# Editing a nanobody against a Lactobacillus YbhB/YbcL protein

The target is a YbhB/YbcL family Raf kinase inhibitor-like protein from Lactobacillus.

Target sequence: MKIEVPTMNGYLFDRYGKFAPADQKIEGKPSRSFPIFVSDVPKDAKALAVYFHDYDSVPVCGFTWIHWLAANLPVKDIPADISQYHQNIDFVQGYNSNISKFLPKDSRPVLGYTGPMPPDKTHNYSLTVYALDHELELKDGYYLNFPLTKVGLYLENSIV

Starting nanobody, numbered sequentially: DVQLQASGGGSVQAGGSLRLSCVASQNVTDFYSVGWYRQVPGSQRERVALIMGDEEYYAGSVEGRFTISRDNAKNSIYLQMNNLKPEDSAVYYCRALDDKVYWGQGTQVTVSS

The predicted pose of the binder on its target:
Amino acid sequence: MKIEVPTMNGYLFDRYGKFAPADQKIEGKPSRSFPIFVSDVPKDAKALAVYFHDYDSVPVCGFTWIHWLAANLPVKDIPADISQYHQNIDFVQGYNSNISKFLPKDSRPVLGYTGPMPPDKTHNYSLTVYALDHELELKDGYYLNFPLTKVGLYLENSIV
Amino acid sequence: DVQLQASGGGSVQAGGSLRLSCVASQNVTDFYSVGWYRQVPGSQRERVALIMGDEEYYAGSVEGRFTISRDNAKNSIYLQMNNLKPEDSAVYYCRALDDKVYWGQGTQVTVSS
Repeated sequence: MKIEVPTMNGYLFDRYGKFAPADQKIEGKPSRSFPIFVSDVPKDAKALAVYFHDYDSVPVCGFTWIHWLAANLPVKDIPADISQYHQNIDFVQGYNSNISKFLPKDSRPVLGYTGPMPPDKTHNYSLTVYALDHELELKDGYYLNFPLTKVGLYLENSIV
Repeated sequence: DVQLQASGGGSVQAGGSLRLSCVASQNVTDFYSVGWYRQVPGSQRERVALIMGDEEYYAGSVEGRFTISRDNAKNSIYLQMNNLKPEDSAVYYCRALDDKVYWGQGTQVTVSS
């Protein structure tokens, strides 16, 4: 399986991160998810799962920062902004790291995509896409600890 | 079965323009996505431009220079390529996606300095 995210020289376009226009932010957080283009997906794949995180956050706060969890996506190209506007696609989203007890309660989006906002410097982000042989029994607000039962092909990006 | 017929390739000097056309055997709005890929010998096909839903998606290397469009009455997809560069030289393929992936035959684009 091959995945592609629109980038310029390894950087996400501004509209998906820190420099997004204000109308594409919720509580100051970038809310417009990037598209994901997929090809050569395993023939027995029934669903996709997405895990987008900042592993350069470890020196900052001691753990990876989860920016997007989604599952049970169709085995097709994933449109932009699907996190906010599902386009009649039935899928589920997990908690991002804004759920953290170290942040103000109830003041931020905790579900779905929250785009890169590195506080100190350019960070490297990892995008992993899993090809699943069945839909997972998950609901909105699931945590990263869901079981993976099939091969995934993922892309690790250097993203601002 | 779905058939895609690509045309409009050719040779052009750097800075020039070309327009690629792809005619589908069915209505282009029936597909989940439609678009153009390109391939240089010895490399994998790479995405150039797609229409998915009501949005257009471009590769970073062509953004601002290429424009994808469709004409539903003619079951056609177009790629307007402006300000062409030698690195744009490739075989260009149209692609349509629904439950299956459909490829057109390639059309050669050659850009000389």

All structures and binding effects here are computed rather than measured, and the predictions may be mistaken.

## Round 1

The binder receives G53A in CDR2, with D98L and V101E in CDR3. D98 only grazes target K76, while G53 and V101 make no lasting contact. With these edits, the target is predicted to be engaged better than by the starting design, and the variant becomes the incumbent.

A53 rests against target P79, and L98 still grazes K76. E101 lies against target S39 and hydrogen-bonds to the D40 backbone, despite their like charges. Binder R95 gains a hydrogen bond to the target V38 backbone, while binder D99 loses its salt bridge to K76. The gains plausibly outweigh that loss, though no edit is isolated.

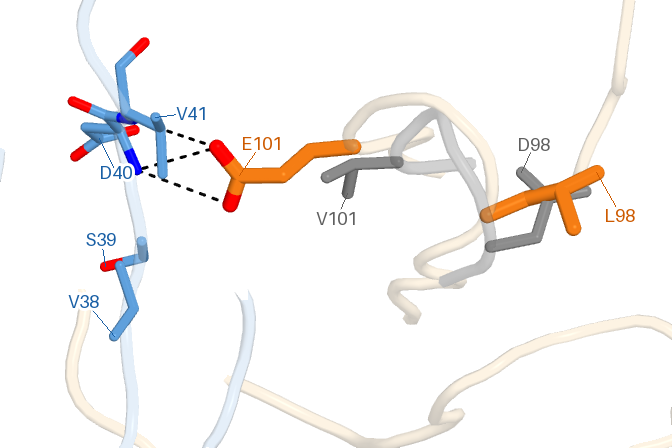
V101E and D98L with target V38, S39, D40 and V41; old side chains are gray, new ones orange and target residues blue. Dashes in these pictures mark polar contacts in a single prediction; some don't hold up in repeat predictions, and the text doesn't count them.

## Round 2

The edits are S33N in CDR1, with L50R and Y58Q in CDR2. S33 hydrogen-bonds to target D77, L50 lies against target F37, and Y58 has no stable contact. The variant is expected to bind far less tightly and is dropped.

No reliable complex emerges. Arginine may suit the aromatic patch poorly, or asparagine may disturb the serine's bond.

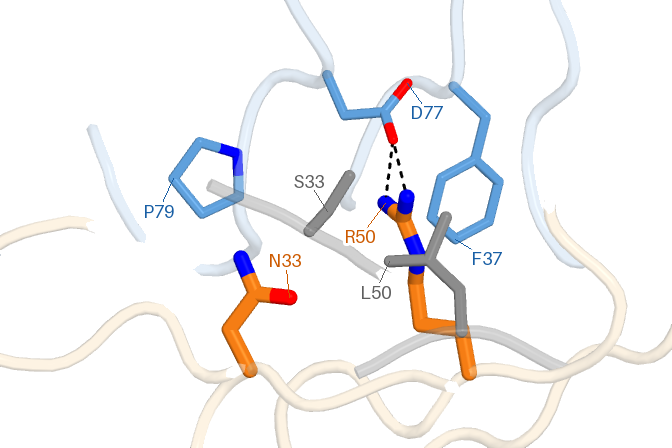
L50R and S33N with target F37, D77 and P79.

## Round 3

Y32D and E55M replace a CDR1 tyrosine that covers target K76 and D77, bonding to the D77 backbone, and a CDR2 glutamate paired with target R32. This binder is predicted to hold the target far more loosely, so the incumbent stays.

Its placement is uncertain. Aspartate would put negative charge near target D77, and methionine cannot form the salt bridge; either could matter.

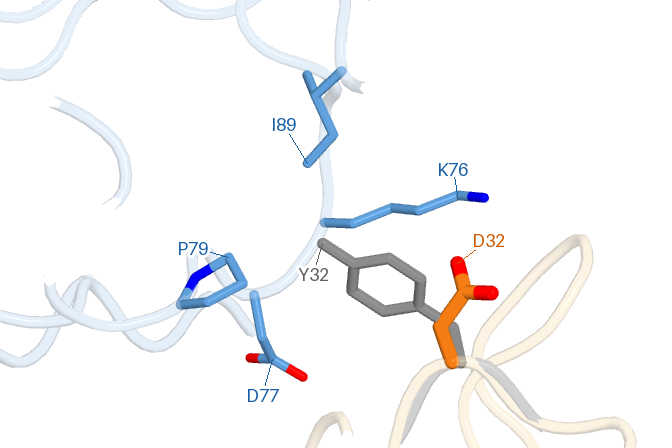
Y32D, overlaid on the earlier pose, with target K76, D77, P79 and I89.

## Round 4

This round combines M52N, Y57K and E101D. In CDR2, M52 touches target F37, D77, I78 and P79, while Y57 meets target P35, F37 and A80, bonding to the A80 backbone. E101 contacts target S39 and D40. The variant may well bind far less tightly than the incumbent and is discarded.

No dependable binding geometry is found. Polar replacements probably cover the hydrophobic patch poorly, and the shorter aspartate may miss the backbone.

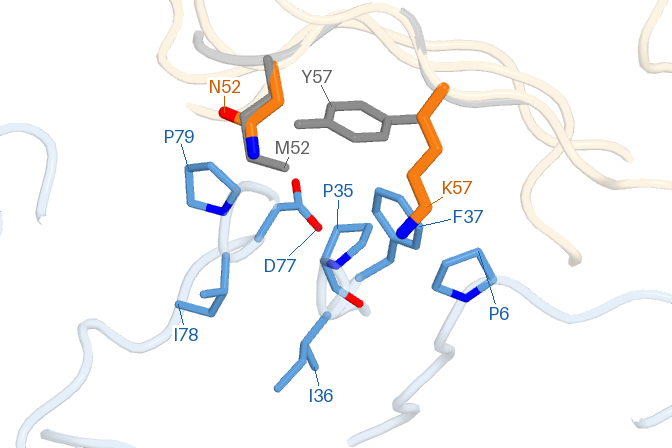
M52N and Y57K, overlaid on the earlier pose, with target P35, F37, D77, I78 and P79.

## Round 5

The edits are Y32I, Y57F and, in CDR3, L97V. The tyrosines hydrogen-bond to the backbone at target D77 and A80, respectively, and L97 leans on target K76. With these in place, predicted binding is far weaker than for the incumbent, which is retained.

The complex cannot be modelled with confidence. Losing both tyrosine hydroxyls and one ring may cost more than hydrophobic replacements can repay.

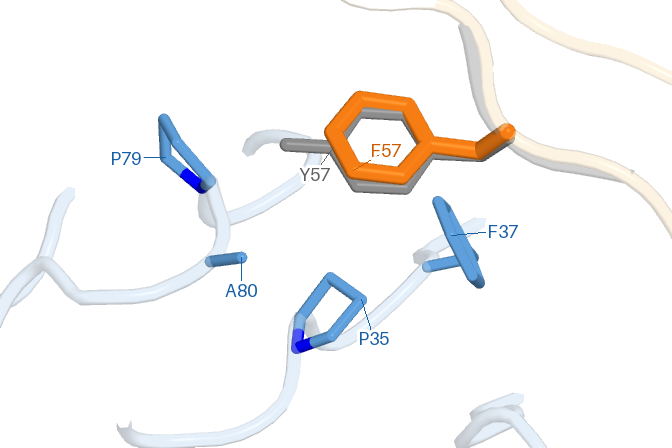
Y57F, overlaid on the earlier pose, with target P35, F37, P79 and A80.

## Round 6

Y32R, M52K and E101N alter the binder residues facing target K76 and D77, target F37 and P79, and target S39 and D40, respectively. The computed verdict is strongly detrimental, and none is kept.

Again the binder has no trustworthy placement. Although target D77 is acidic, the new positive charges would also approach target K76 or hydrophobic surface, which may be unfavorable.

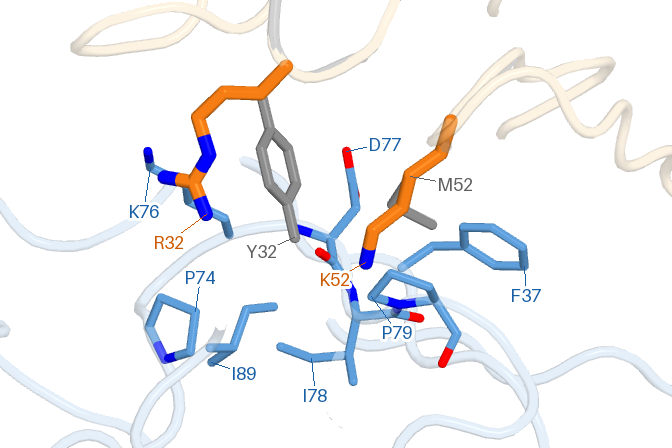
M52K and Y32R, overlaid on the earlier pose, with target F37, K76, D77 and P79.

## Round 7

T29S changes a CDR1 residue with no persistent contact, and L97V shortens the side chain against target K76. With both, the target is predicted to be engaged better than by the incumbent, and they are carried forward.

S29 makes no steady contact either. V97 still touches K76, and binder L98 gains a backbone hydrogen bond to it, perhaps because the loop settles closer. Valine is tolerated here, which points to the tyrosine edits in round 5.

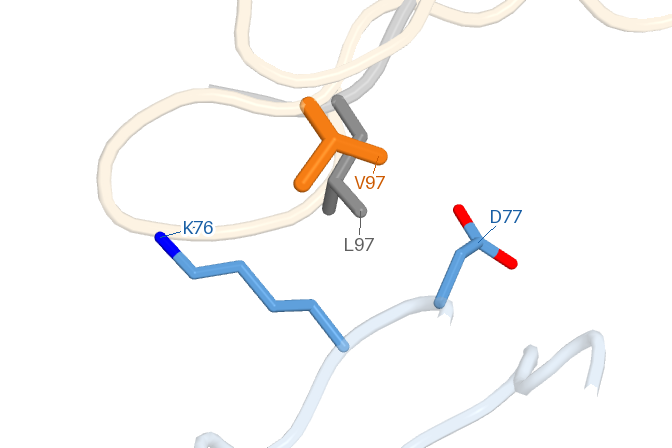
L97V with target K76 and D77.

## Round 8

M52L alone replaces the methionine lying across target F37, D77, I78 and P79. The binder is expected to bind more tightly, and becomes the incumbent.

L52 keeps F37, D77 and P79 but gives up I78. The gain may reflect a less flexible hydrophobic side chain fitting the patch, rather than broader contact.

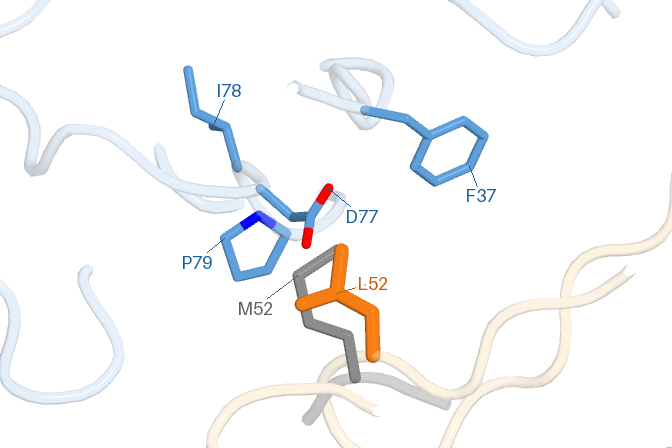
M52L with target F37, D77, I78 and P79.

## Round 9

L50F and A53V enlarge the residues resting on target F37 and P79, respectively. This binder is predicted to hold the target far more loosely and is set aside.

No convincing complex forms in the model. Both edits stay hydrophobic, so crowding is a plausible cause.

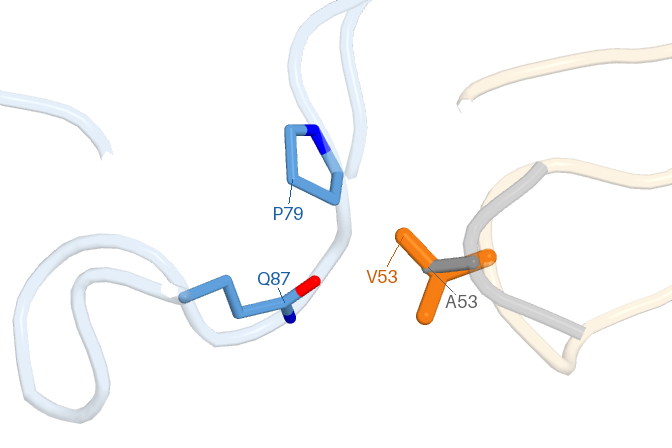
A53V with target P79 and Q87.

## Round 10

S33Y replaces the serine bonded to target D77, and A53G removes the methyl group touching target P79. The variant may well bind far less tightly than the incumbent and is not kept.

Its orientation is unresolved. The starting design forms a modelled complex with G53, so the bulky tyrosine is the likelier problem.

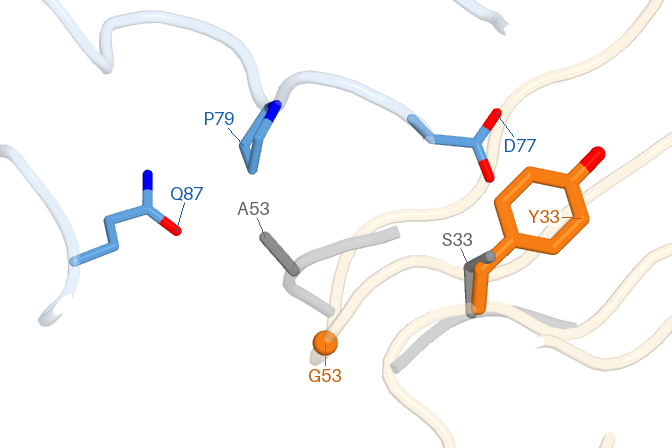
S33Y and A53G, overlaid on the earlier pose, with target D77, P79 and Q87.

## Round 11

The edits are A53V, Y57W and E101V. A53 touches target P79, Y57 now covers target P35 and F37, and E101 meets target S39 and bonds to the D40 and V41 backbone. Predicted binding is far weaker than for the incumbent, which stands.

No reliable contacts can be assigned. The larger CDR2 residues may crowd the interface, while V101 lacks a hydrogen-bonding side chain.

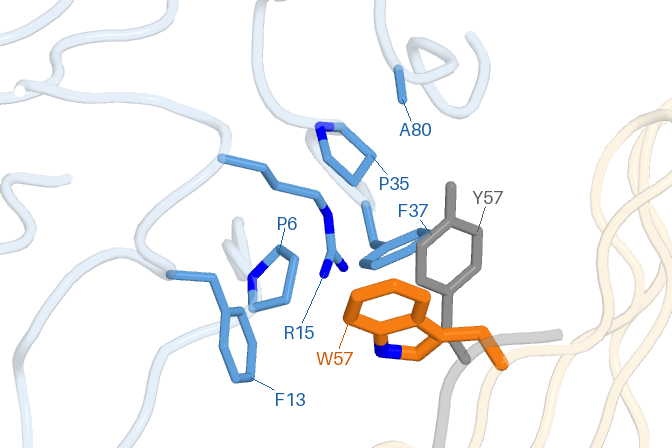
Y57W with target P35, F37 and A80.

## Round 12

L50M changes a contact with target F37. R95K changes the CDR3 arginine that both salt-bridges target D77 and bonds to the target V38 backbone. The pair is computed to be strongly detrimental and is dropped.

M50 still touches F37, but K95 holds no steady contact. The binder's S33 and framework R45 lose their bonds to target D77 and K2, and its E101 leaves target S39. Lysine keeps the charge but probably cannot bridge two partners as arginine's branched tip does.

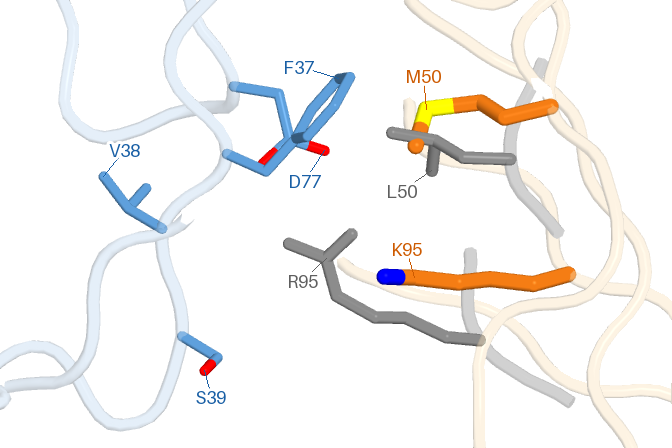
L50M and R95K with target F37, V38, S39 and D77.

## Round 13

R95L alone replaces that link to target V38 and D77. With it, the target is predicted to be engaged far worse than by the incumbent, so arginine stays.

The model finds no credible placement. Leucine can supply neither interaction, and this isolated edit supports R95 as an anchor.

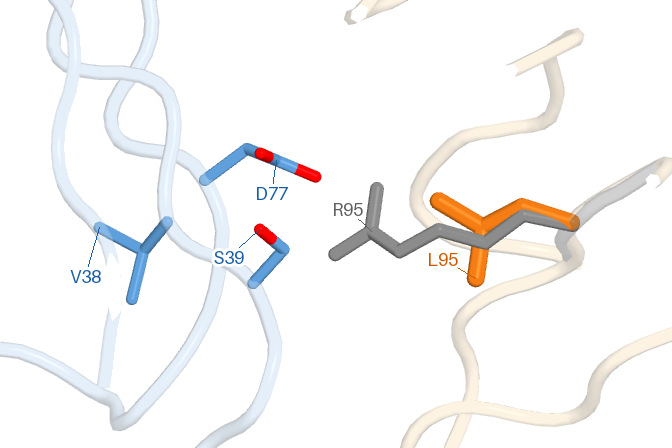
R95L, overlaid on the earlier pose, with target V38, S39 and D77.

## Round 14

L50I, V97E and E101V change the residues touching target F37, target K76 and target S39 to V41, respectively. The binder is expected to bind far less tightly and is discarded.

I50 keeps F37, and E97 touches K76 but sits near the like-charged target D77. V101 loses steady contact. Binder Y57 gains target A80, while the binder's Y32, S33 and L52 lose contacts with target I89, D77 and F37, respectively. Repulsion and lost hydrogen bonds may both contribute.

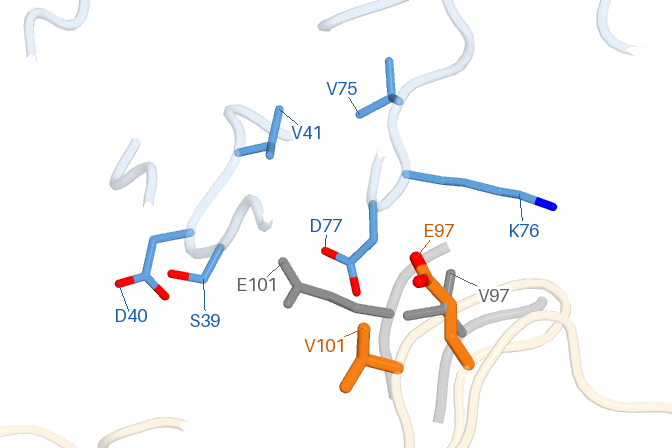
V97E and E101V with target S39, D40, V41, K76 and D77.

## Round 15

D30T changes a CDR1 residue with no lasting target contact. This binder is predicted to hold the target about as well as the incumbent, which remains.

T30 also stays clear, which probably explains why removing the charge matters little.

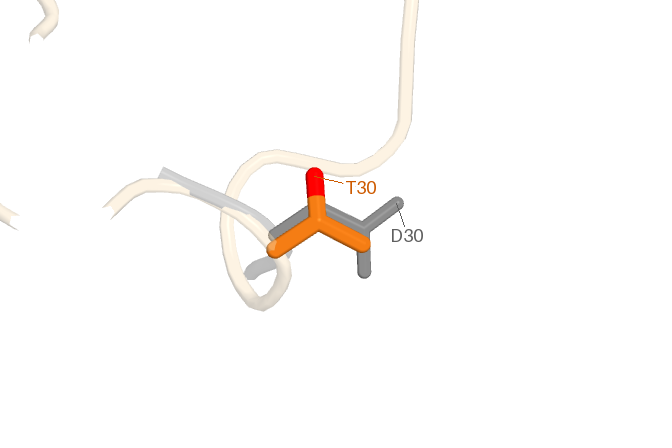
D30T, with no target residue near enough to draw.

## Round 16

L50E and R95N replace the leucine on target F37 and the arginine linking target V38 and D77. The variant may well bind far less tightly than the incumbent and is not adopted.

The complex is too uncertain to read. Glutamate would put charge against an aromatic ring, and neutral asparagine is probably too short for the bridge.

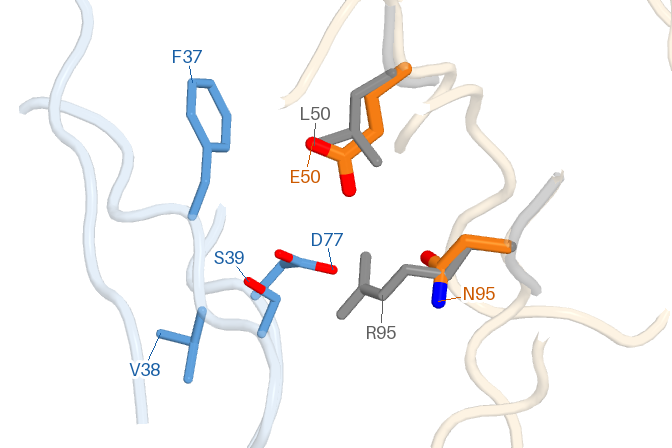
L50E and R95N, overlaid on the earlier pose, with target F37, V38, S39 and D77.

## Round 17

F31L in CDR1 and E56I in CDR2 change residues without stable target contacts. With both, predicted binding is stronger than for the incumbent, and they are kept.

Neither new residue makes steady contact, and binder Y32 loses its contact with target I89. The contacts do not explain the gain.

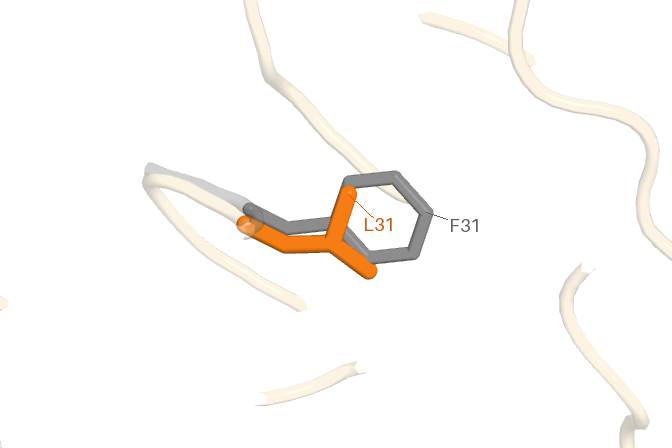
F31L, with no target residue near enough to draw.

## What the target favors

The best design comes from round 17 and carries T29S, F31L, M52L, G53A, E56I, L97V, D98L and V101E. It is predicted to bind far better than the start, with a confidently modelled interface.

Final sequence: DVQLQASGGGSVQAGGSLRLSCVASQNVSDLYSVGWYRQVPGSQRERVALILADEIYYAGSVEGRFTISRDNAKNSIYLQMNNLKPEDSAVYYCRAVLDKEYWGQGTQVTVSS

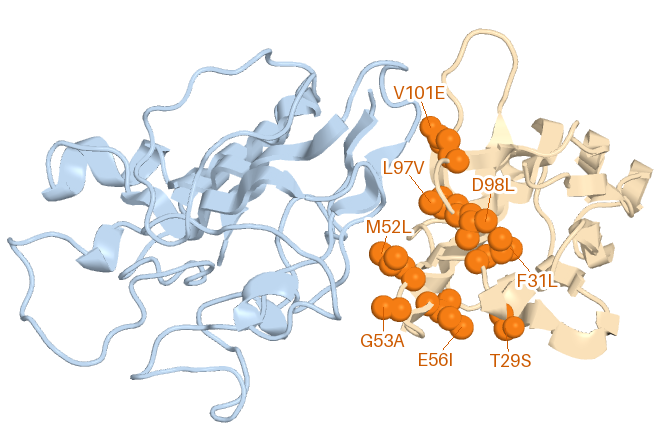
The final complex, with the target pale blue, the binder pale orange and changed side chains as orange spheres.

The predictions favor polar anchoring around target D77: binder R95 bridging it to the V38 backbone, a small S33 bonding to it, and Y32 covering it and target K76. Against target P35, F37 and P79, they favor the binder's L50, L52, small A53 and aromatic Y57.

At the edges, binder V97 and the L98 backbone meet target K76, while binder E101 bonds to the backbone of target D40 and V41. Binder R45, R47 and E55 form salt bridges with target D40, E4 and R32, respectively; of these three, only E55 is ever edited.

The predictions argue against replacing binder R95, adding charge or bulk over the hydrophobic patch, enlarging binder S33, and placing acids near target D77. Only the R95 warning rests on a single-edit variant; the others are inferred from combined edits.